Scientist: The target is subunit A of a bacterial 3-oxoadipate CoA-transferase: MKDKTCANVEEALRGVESGAVIFVGGFGGSGIPARLLAGLLAKRDVNDLTLINNNAGAGETSFLALVACGRVSRIVCSYPRMPGNDVIRQRVQAGSLAVEVMPQGTLVERIRAGGAGMGPFYSPTGYGTPLAEGRETRVFGGRGYVLEQPLRADFAFIRAHRADPLGNLVYRRAQRNFGPVMCMAARSTIVEVDEIVPSGALDPDTIVTPSLFVHRLLGNPQ

The starting binder is a nanobody, numbered sequentially rather than by an antibody scheme: QVQLQESGGGLVQPGGSLRLSCAASGRIESNDQYSWFRQAPGKEREFVAVALSGGIFKFYADSVQGRFTVSRDDAKNTVYLQMNSLKPEDTAVYYCAIIKISPSSSRATYWGQGTQVTVSA

Predicted structure:
């Protein structure tokens, strides 16, 4: 059993390179892995990033800075917040940022399918709307469906409440959100945790993400 | 892999209307991002309009808000810019741009060659 604890954010982010597709945990303003994002920002030679987050970063400072400096080429989300001075809107208007928007349920199910190793699947969401135009559709039992592709990432950046050194995760309240499905659908999952506890100290009944899906842990500096 | 050709430009009087077309040689997918830019002589290229997610979200430069409309016809594989209430300051070469959203780690932006719009009294 391997201790997955990283000494610092630089070690946690080793191998995150330009062109990476990254799941970013969080829902609304909750559960965003700010320390991993700040570390990514500090890797100045890493660009052409795809960031996948339900709320397009929800205004998190390092997420926005990555976008503002032109290092993010693509965002995938279900709610692209676009206020008047929104950095994301500005980069889109400059012609340098692609934003892909889909219904939240579609985003979750594409990630879940990716984590389950599934191929394409049919979903009723978006059938008969502009979202289905130019897409493959099919009728089953009198109900219309749209063909969706699974969504996978090179990395998942996740925030959790507690972990043991093996990478078993406990989430706190709304931190949980997209975390579990993103952990399963990423090639490498990197987790920043509020607290790392000794092996055996976690209540097994509270573990939501088993260690199998976690590759690196970044503890909170004490 | 995608070639873009704009058309529909020309000379028009102030207050007039034009519709620009941007025909694509390759398939425009429902999630692809399409936009219009313009460049007046001696000025930097400036943003005009963008459509995300097949046109579900549309944004315009303040100078054209309420006068211009970006749209797409999927069957014709063509992007449009409807320009109403044209003003002399709208005089420019107009460029279509399409960003292909790919599942791979890269994306590609394609630009048209431009079409001249001249608005003169």
């Amino acid at each position: 059993m391997k201790d997955k604890t990283c000494a610092n954010v630089e070690e946690a982010l080793r191998g995150v390179e330009s062109g990476a597709v990254i799941f970013v945990g969080g829902f609304g303003g909750s559960g965003i892995p700010a320390r991993l994002l700040a570390g990514l920002l500090a890797k100045r030679d890493v660009n052409d990033l795809t960031l996948i987050n339900n709320n397009a970063g929800a205004g998190e400072t390092s997420f926005l800075a990555l976008v503002a400096c032109g290092r993010v080429s693509r965002i995938v989300c279900s709610y692209p917040r676009m206020p008047g001075n929104d950095v994301i809107r500005q980069r889109v208007q400059a012609g340098s940022l692609a934003v892909e928007v889909m219904p939240q349920g579609t985003l979750v199910e594409r990630i879940r399918a990716g984590g389950a190793g599934m191929g394409p699947f049919y979903s009723p969401t978006g059938y008969g709307t502009p979202l289905a135009e130019g897409r493959e559709t099919r009728v089953f039992g009198g109900r219309g469906y749209v063909l969706e592709q699974p969504l996978r990432a090179d990395f998942a950046f996740i925030r959790a409440h507690r972990a043991d050194p093996l990478g078993n995760l406990v989430y706190r309240r709304a931190q949980r959100n997209f975390g579990p499905v993103m952990c399963m659908a990423a090639r490498s999952t990197i987790v920043e945790v509020d607290e790392i506890v000794p092996s055996g100290a976690l209540d097994p009944d509270t573990i939501v993400t088993p260690s199998l899906f976690v590759h690196r842990l970044l503890g909170n500096p004490q | 892999q995608v070639q873009l050709q704009e058309s529909g430009g020309g000379l028009v009087q102030p207050g007039g209307s034009l519709r620009l077309s941007c025909a694509a040689s390759g398939r425009i997918e429902s999630n692809d991002q399409y936009s219009w830019f313009r460049q007046a002589p001696g000025k930097e290229r400036e943003f005009v309009a963008v459509a995300l997610s097949g046109g579900i979200f549309k944004f315009y430069a303040d100078s054209v808000q309420g006068r211009f409309t970006v749209s797409r016809d999927d069957a014709k594989n063509t992007v449009y810019l409807q320009m109403n209430s044209l003003k002399p300051e709208d005089t420019a070469v107009y460029y279509c741009a399409i960003i292909k959203i790919s599942p791979s780690s890269s994306r590609a932006t394609y630009w048209g060659q431009g079409t001249q719009v001249t608005v003169s009294a």

Where does it sit?

Colleague: Every structure and outcome here is computed, not measured. The nanobody lies along the target strand from Ala98 to Val101, hydrogen bonding to its backbone. Its framework meets the target helix around Gln93, CDR1 and CDR2 reach the target's Pro130 to Arg135 stretch, and CDR3 sits by target Ser73 and Arg74.

Scientist: Take F57L+I101L+S106P. Binder Phe57 rests on target Pro80 and Val101, binder Ile101 on target Ala98 and Glu100, and binder Ser106 grazes target Asp48.

Colleague: It outperforms the start in silico and becomes the working design. The new Leu101 keeps target Glu100 and adds packing and a backbone hydrogen bond with target Arg74. Binder Leu57 keeps only target Pro80, and binder Pro106 has no stable partner. The Arg74 contact may help, or proline may stiffen the loop, but the swaps aren't separated.

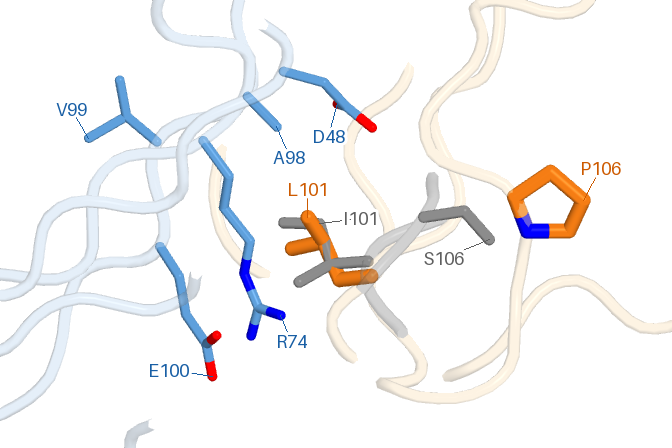
I101L and S106P with target Asp48, Arg74 and Glu100, showing old side chains in gray, new ones in orange and target residues in blue. Throughout, dashed lines are the polar contacts of just the one model drawn; some don't hold up in repeat predictions, and the text doesn't count them.

Scientist: What about L52Y? Binder Leu52 lies against target Val99.

Colleague: It is predicted to be strongly deleterious, and no reliable pose emerges. Tyrosine is probably too bulky for the space beside the strand.

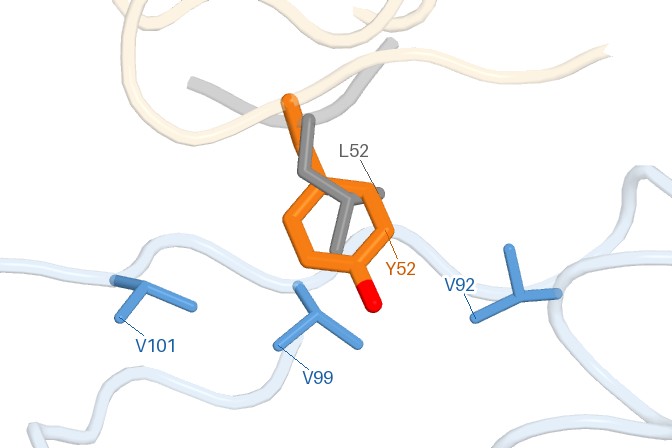
L52Y with target Val92, Val99 and Val101.

Scientist: And P103D+R107N? Binder Pro103 has no lasting contact, while binder Arg107 touches target Ser73 and hydrogen bonds to target Thr50 and the Asp48 backbone.

Colleague: This variant far outperforms the working design in silico and replaces it. Binder Asp103 forms salt bridges with target Arg74 and Arg110, despite target Glu100 nearby. Binder Asn107 bonds to the target's Ser73 backbone and leans on its Arg74, and binder Phe59 gains target Met82 and Arg89. Adding an acid and removing a positive charge plausibly both suit this arginine-bearing patch.

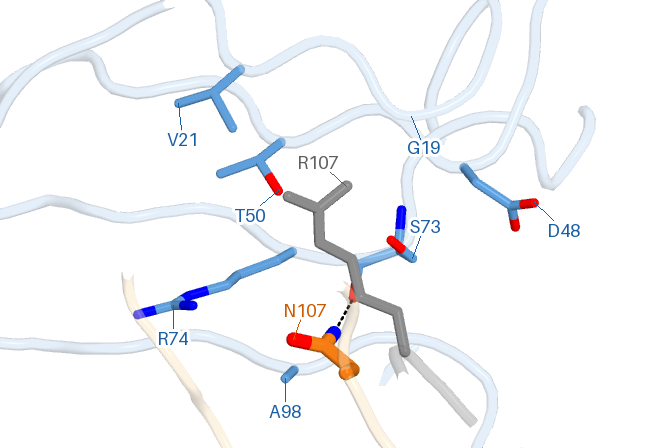
R107N with target Asp48, Thr50, Ser73 and Arg74.

Scientist: How does S30G+F59M+D103I fare? Binder Ser30 touches target Arg135, and binder Phe59 and Asp103 have the contacts you just described.

Colleague: It underperforms badly in silico. Binder Ile103 cannot form the salt bridges, binder Met59 moves to target Val92, and binder Gly30 only brushes target Glu133 and Gly134. Lost charge pairing is a likely cost, though lost aromatic packing could matter too.

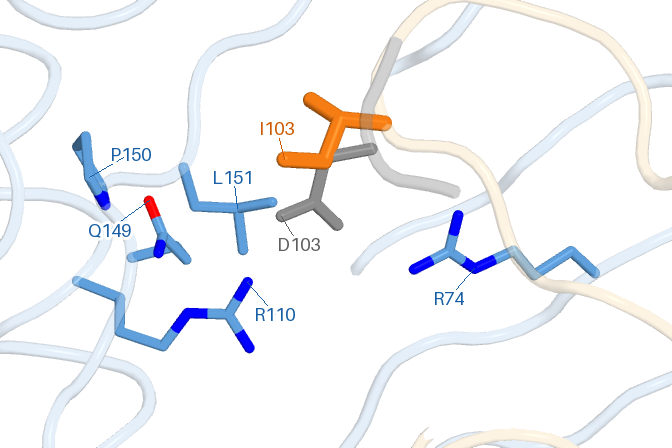
D103I with target Arg74, Arg110 and Pro150.

Scientist: Consider N31D+S53K+F59Y. Binder Asn31 hydrogen bonds to target Glu100, binder Ser53 to the target's Val101 backbone, and binder Phe59 covers target Met82 and Arg89.

Colleague: The combination is predicted to be very harmful. Binder Lys53 makes backbone bonds with target Val99 and Val101, but binder Asp31 puts an acid beside target Glu100, and binder Tyr59 merely skims target Pro80. The bridge to target Arg110 also goes. Repulsion between the acids may be part of the cause.

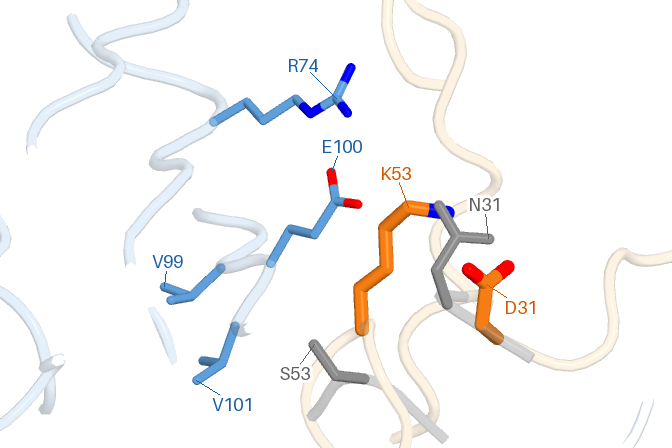
S53K and N31D with target Val99, Glu100 and Val101.

Scientist: What of S53T+I99W+D103Y? Binder Ser53 has that backbone bond, binder Ile99 touches target Ala98, and binder Asp103 pairs with both target arginines.

Colleague: It greatly underperforms in silico. The pose shifts, and binder Thr53 touches target Val101 without the bond. Binder Trp99 reaches target Gly95, while binder Tyr103 bonds to target Glu100 and lies against target Arg74, Val76 and Leu151. The added bulk apparently cannot replace the lost polar pairings.

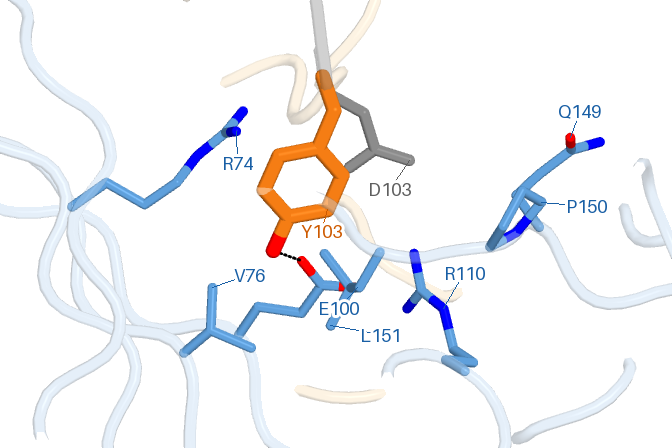
D103Y with target Arg74, Val76, Glu100, Arg110 and Leu151.

Scientist: And S102E alone? The backbone of binder Ser102 hydrogen bonds to target Arg74.

Colleague: That swap is predicted to be highly deleterious. Binder Glu102 finds no stable partner, and neighbouring Asp103 loses both salt bridges. A second, longer acid may disturb the loop, so negative charge seems to need exact placement.

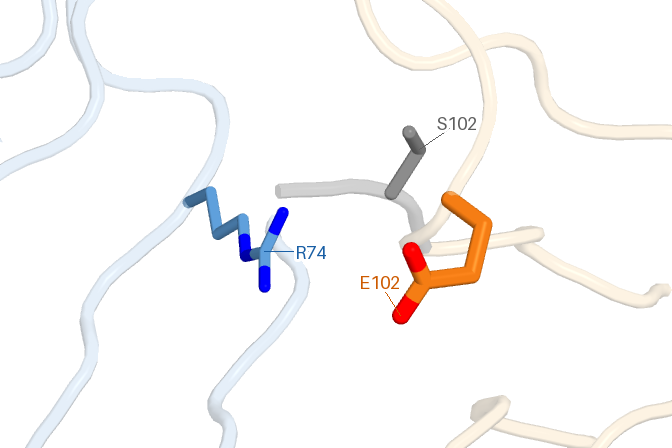
S102E with target Arg74.

Scientist: What happens with S53I+S102N? These binder serines bond to target Val101 and Arg74, respectively.

Colleague: The pair underperforms severely in silico, with no trustworthy pose to read contacts from. Isoleucine lacks the hydroxyl that bonds to the strand, which is one possible reason.

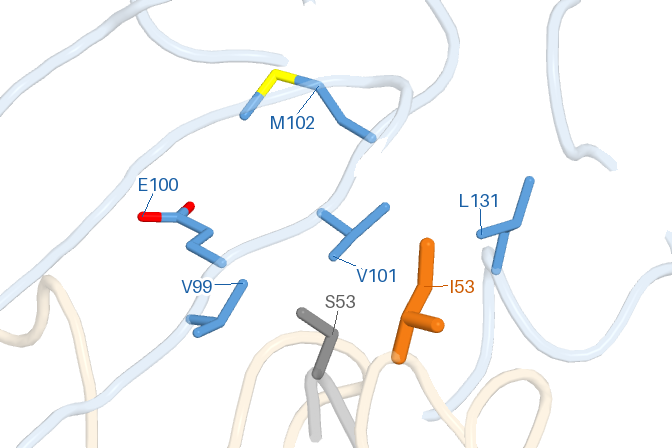
S53I with target Val99, Glu100 and Val101.

Scientist: How about N31R, at the binder asparagine that hydrogen bonds to target Glu100?

Colleague: It is predicted to be beneficial and joins the working design. Binder Arg31 lies against target Glu100 and forms a salt bridge with it, which seems to outweigh having target Arg74 and Arg110 close by. Binder Asp103 keeps only its Arg110 bridge, but binder Ser105 and Asn107 gain hydrogen bonds to target Arg74.

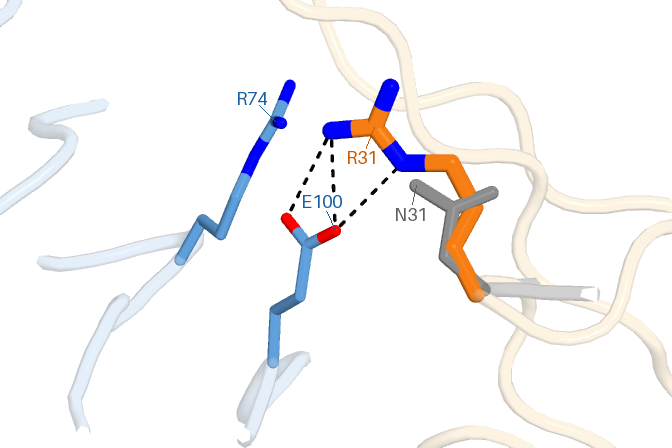
N31R with target Arg74 and Glu100.

Scientist: And S30Q? Binder Ser30 now only grazes target Pro130, Leu131, Glu133 and Arg135.

Colleague: It is predicted to be neutral, so serine stays. Glutamine settles against target Leu131 and Arg135, but perhaps that contact only offsets the cost of ordering a flexible side chain.

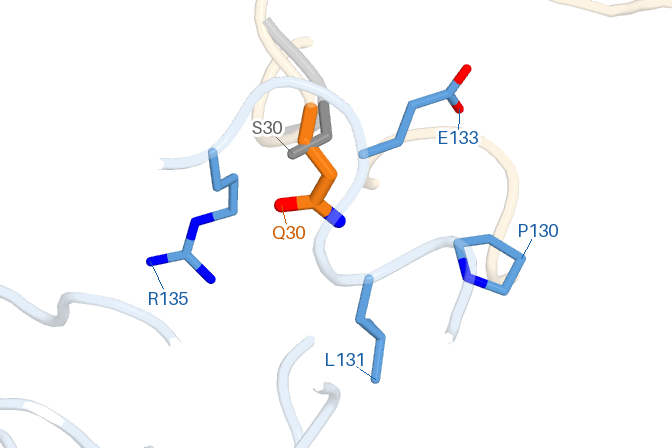
S30Q with target Pro130, Leu131, Glu133 and Arg135.

Scientist: Take I56W+S102G. Binder Ile56 rests on target Leu131, and binder Ser102 has its backbone bond to target Arg74.

Colleague: Together they are predicted to be very harmful. Glycine keeps the bond, and tryptophan adds target Val101, Met102 and Pro103. However, binder Arg31 loses its packing against target Glu100, and binder Phe59 leaves target Met82 and Arg89. The large ring may displace its neighbours, or glycine may loosen CDR3.

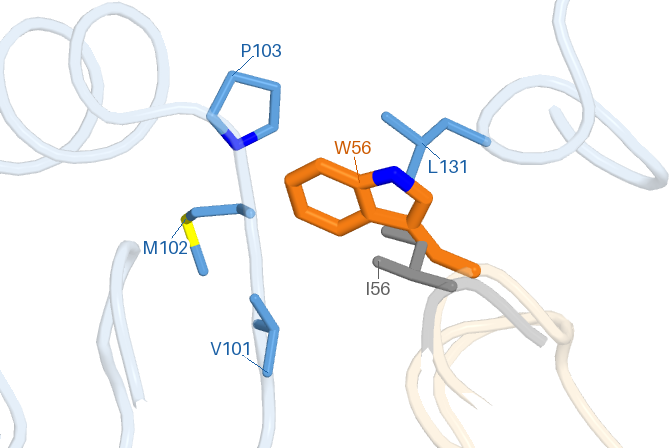
I56W with target Val101, Met102, Pro103 and Leu131.

Scientist: What does I99F do? Binder Ile99 touches target Ala98.

Colleague: It underperforms in silico. The ring spreads over target Gly95 through Ala98, and binder Asp103 regains its bridge to target Arg74. Yet binder Leu101 loses target Ala98, and binder Ser105 and Asn107 lose bonds to target Arg74 and Ser73, respectively. Fitting the ring probably moves the rest of CDR3.

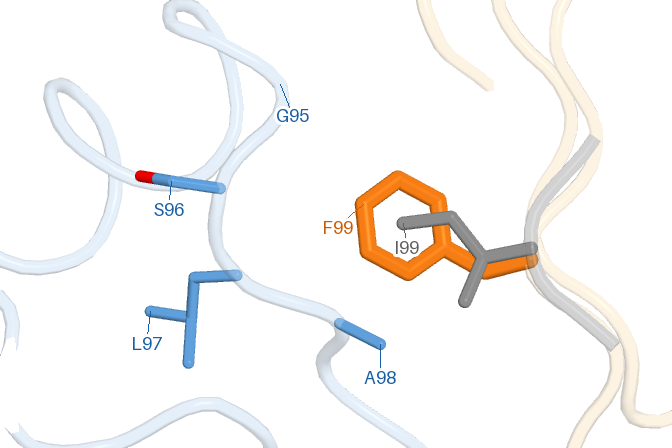
I99F with target Gly95, Ser96, Leu97 and Ala98.

Scientist: And Q33V+L52I+N107E? Binder Gln33 bonds to the target backbone at Leu97 and Val99 and touches Ala98 between them. Binder Leu52 meets target Val99, and binder Asn107 bonds to target Ser73 and Arg74.

Colleague: This variant underperforms by a wide margin in silico. Isoleucine still meets target Val99, glutamate bonds only to target Ser73, and valine keeps just the packing against target Ala98. Binder Phe37 also leaves the target helix. I suspect the lost strand bonds, which valine's side chain cannot make, though that swap isn't isolated.

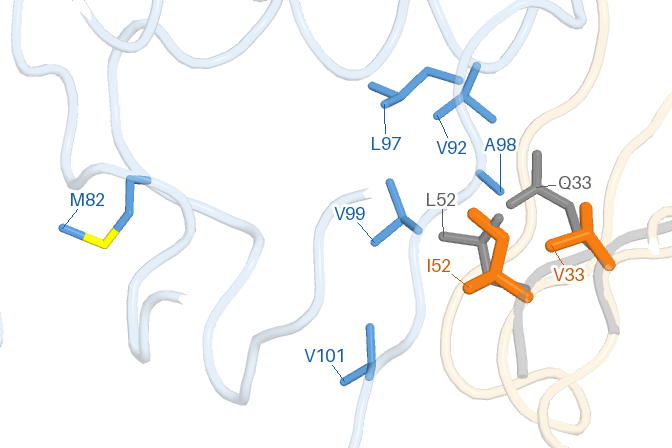
Q33V and L52I with target Leu97, Ala98 and Val99.

Scientist: Consider S30W+L52Y+D103N. Binder Ser30 skims the target around Glu133, binder Leu52 sits on target Val99, and binder Asp103 pairs with target Arg110.

Colleague: It is predicted to be severely deleterious and yields no dependable pose. L52Y does that alone in an earlier design, so we learn little about the other swaps.

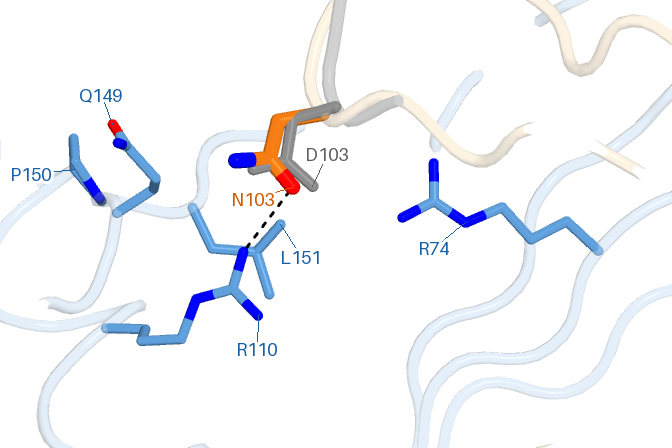
D103N with target Arg74, Arg110 and Gln149.

Scientist: What about G54Q+F59V+S102N? Binder Gly54 brushes target Pro130, binder Phe59 covers target Met82 and Arg89, and binder Ser102 bonds to target Arg74.

Colleague: The set is predicted to be harmful. Glutamine gains target Leu131 and asparagine preserves the backbone bond, but valine hardly reaches target Arg89 and Gln93. Binder Arg31 and Phe37 lose some packing too. Valine may be too short to stand in for the ring.

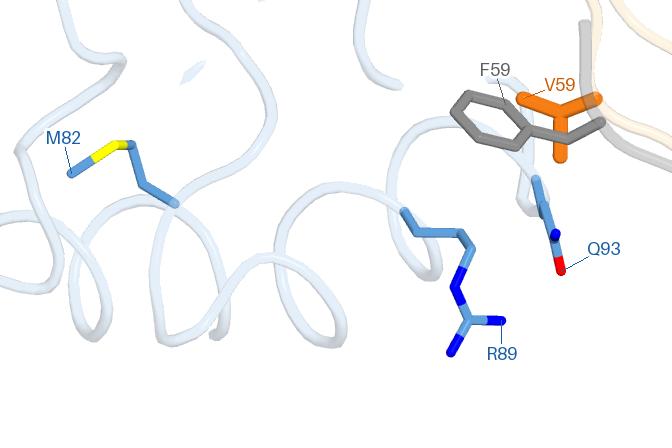
F59V with target Met82, Arg89 and Gln93.

Scientist: And Q33K+V50L+I99V? Binder Gln33 bonds to the target's Leu97 and Val99 backbone, binder Val50 touches target Val92, and binder Ile99 touches target Ala98.

Colleague: In silico it underperforms heavily, and its placement is uncertain, so contacts cannot explain the result. One possibility is that lysine cannot both donate and accept hydrogen bonds as glutamine's amide does.

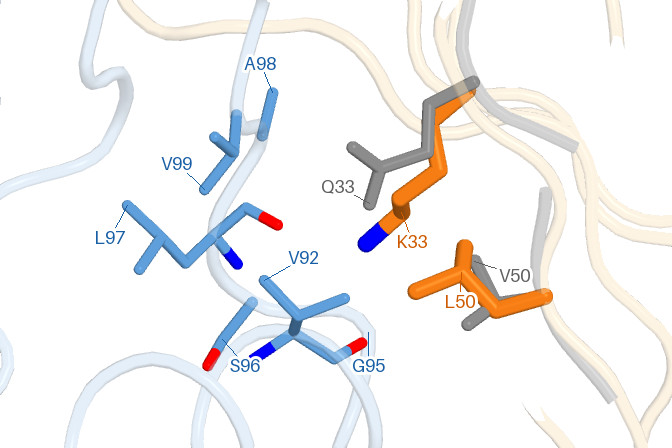
Q33K and V50L, laid onto the earlier design's pose, with target Val92, Leu97, Ala98 and Val99.

Scientist: Which design comes out best overall?

Colleague: The one carrying N31R+F57L+I101L+P103D+S106P+R107N. It far outperforms the start in silico, with a confidently predicted interface: QVQLQESGGGLVQPGGSLRLSCAASGRIESRDQYSWFRQAPGKEREFVAVALSGGILKFYADSVQGRFTVSRDDAKNTVYLQMNSLKPEDTAVYYCAIIKLSDSSPNATYWGQGTQVTVSA

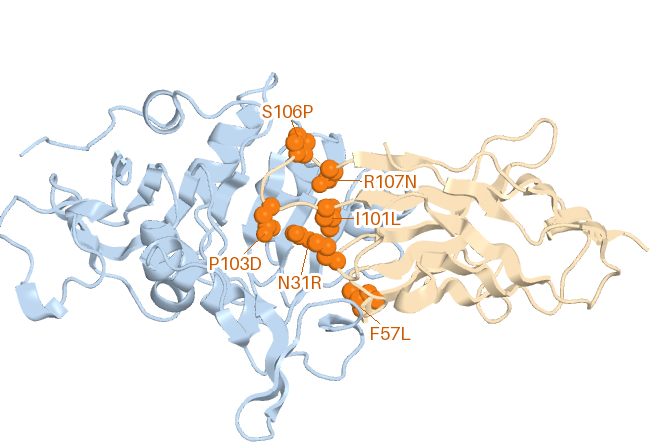
The whole final complex, with the target pale blue, the binder pale orange and side chains that differ from the start as orange spheres.

Scientist: So what does this target want from a binder?

Colleague: The predictions favor hydrogen bonds to the target backbone from Leu97 to Val101, supplied by an amide at binder 33 and a small hydroxyl at 53. Around these they favor moderate aliphatic side chains, namely binder Val50, Leu52, Ile56, Ile99 and Leu101. Binder Phe37 and Phe47 cover the target helix, and binder Phe59 covers target Met82 and Arg89.

They also favor well-placed charges, with binder Arg31 against target Glu100 and binder Asp103 against target Arg110. Target Arg74 is held by binder Asn107 and the backbones of binder Ser102 and Ser105. Many of these preferences rest on combined swaps or contacts alone, and only Arg31's benefit is isolated.

The clearest things to avoid on the binder are tyrosine at 52, glutamate at 102 and, less severely, phenylalanine at 99. Combined swaps also argue against an acid at 31 and against replacing Gln33, Ser53, Phe59 or Asp103. In these predictions, a larger side chain's extra contacts do not pay when existing ones are lost.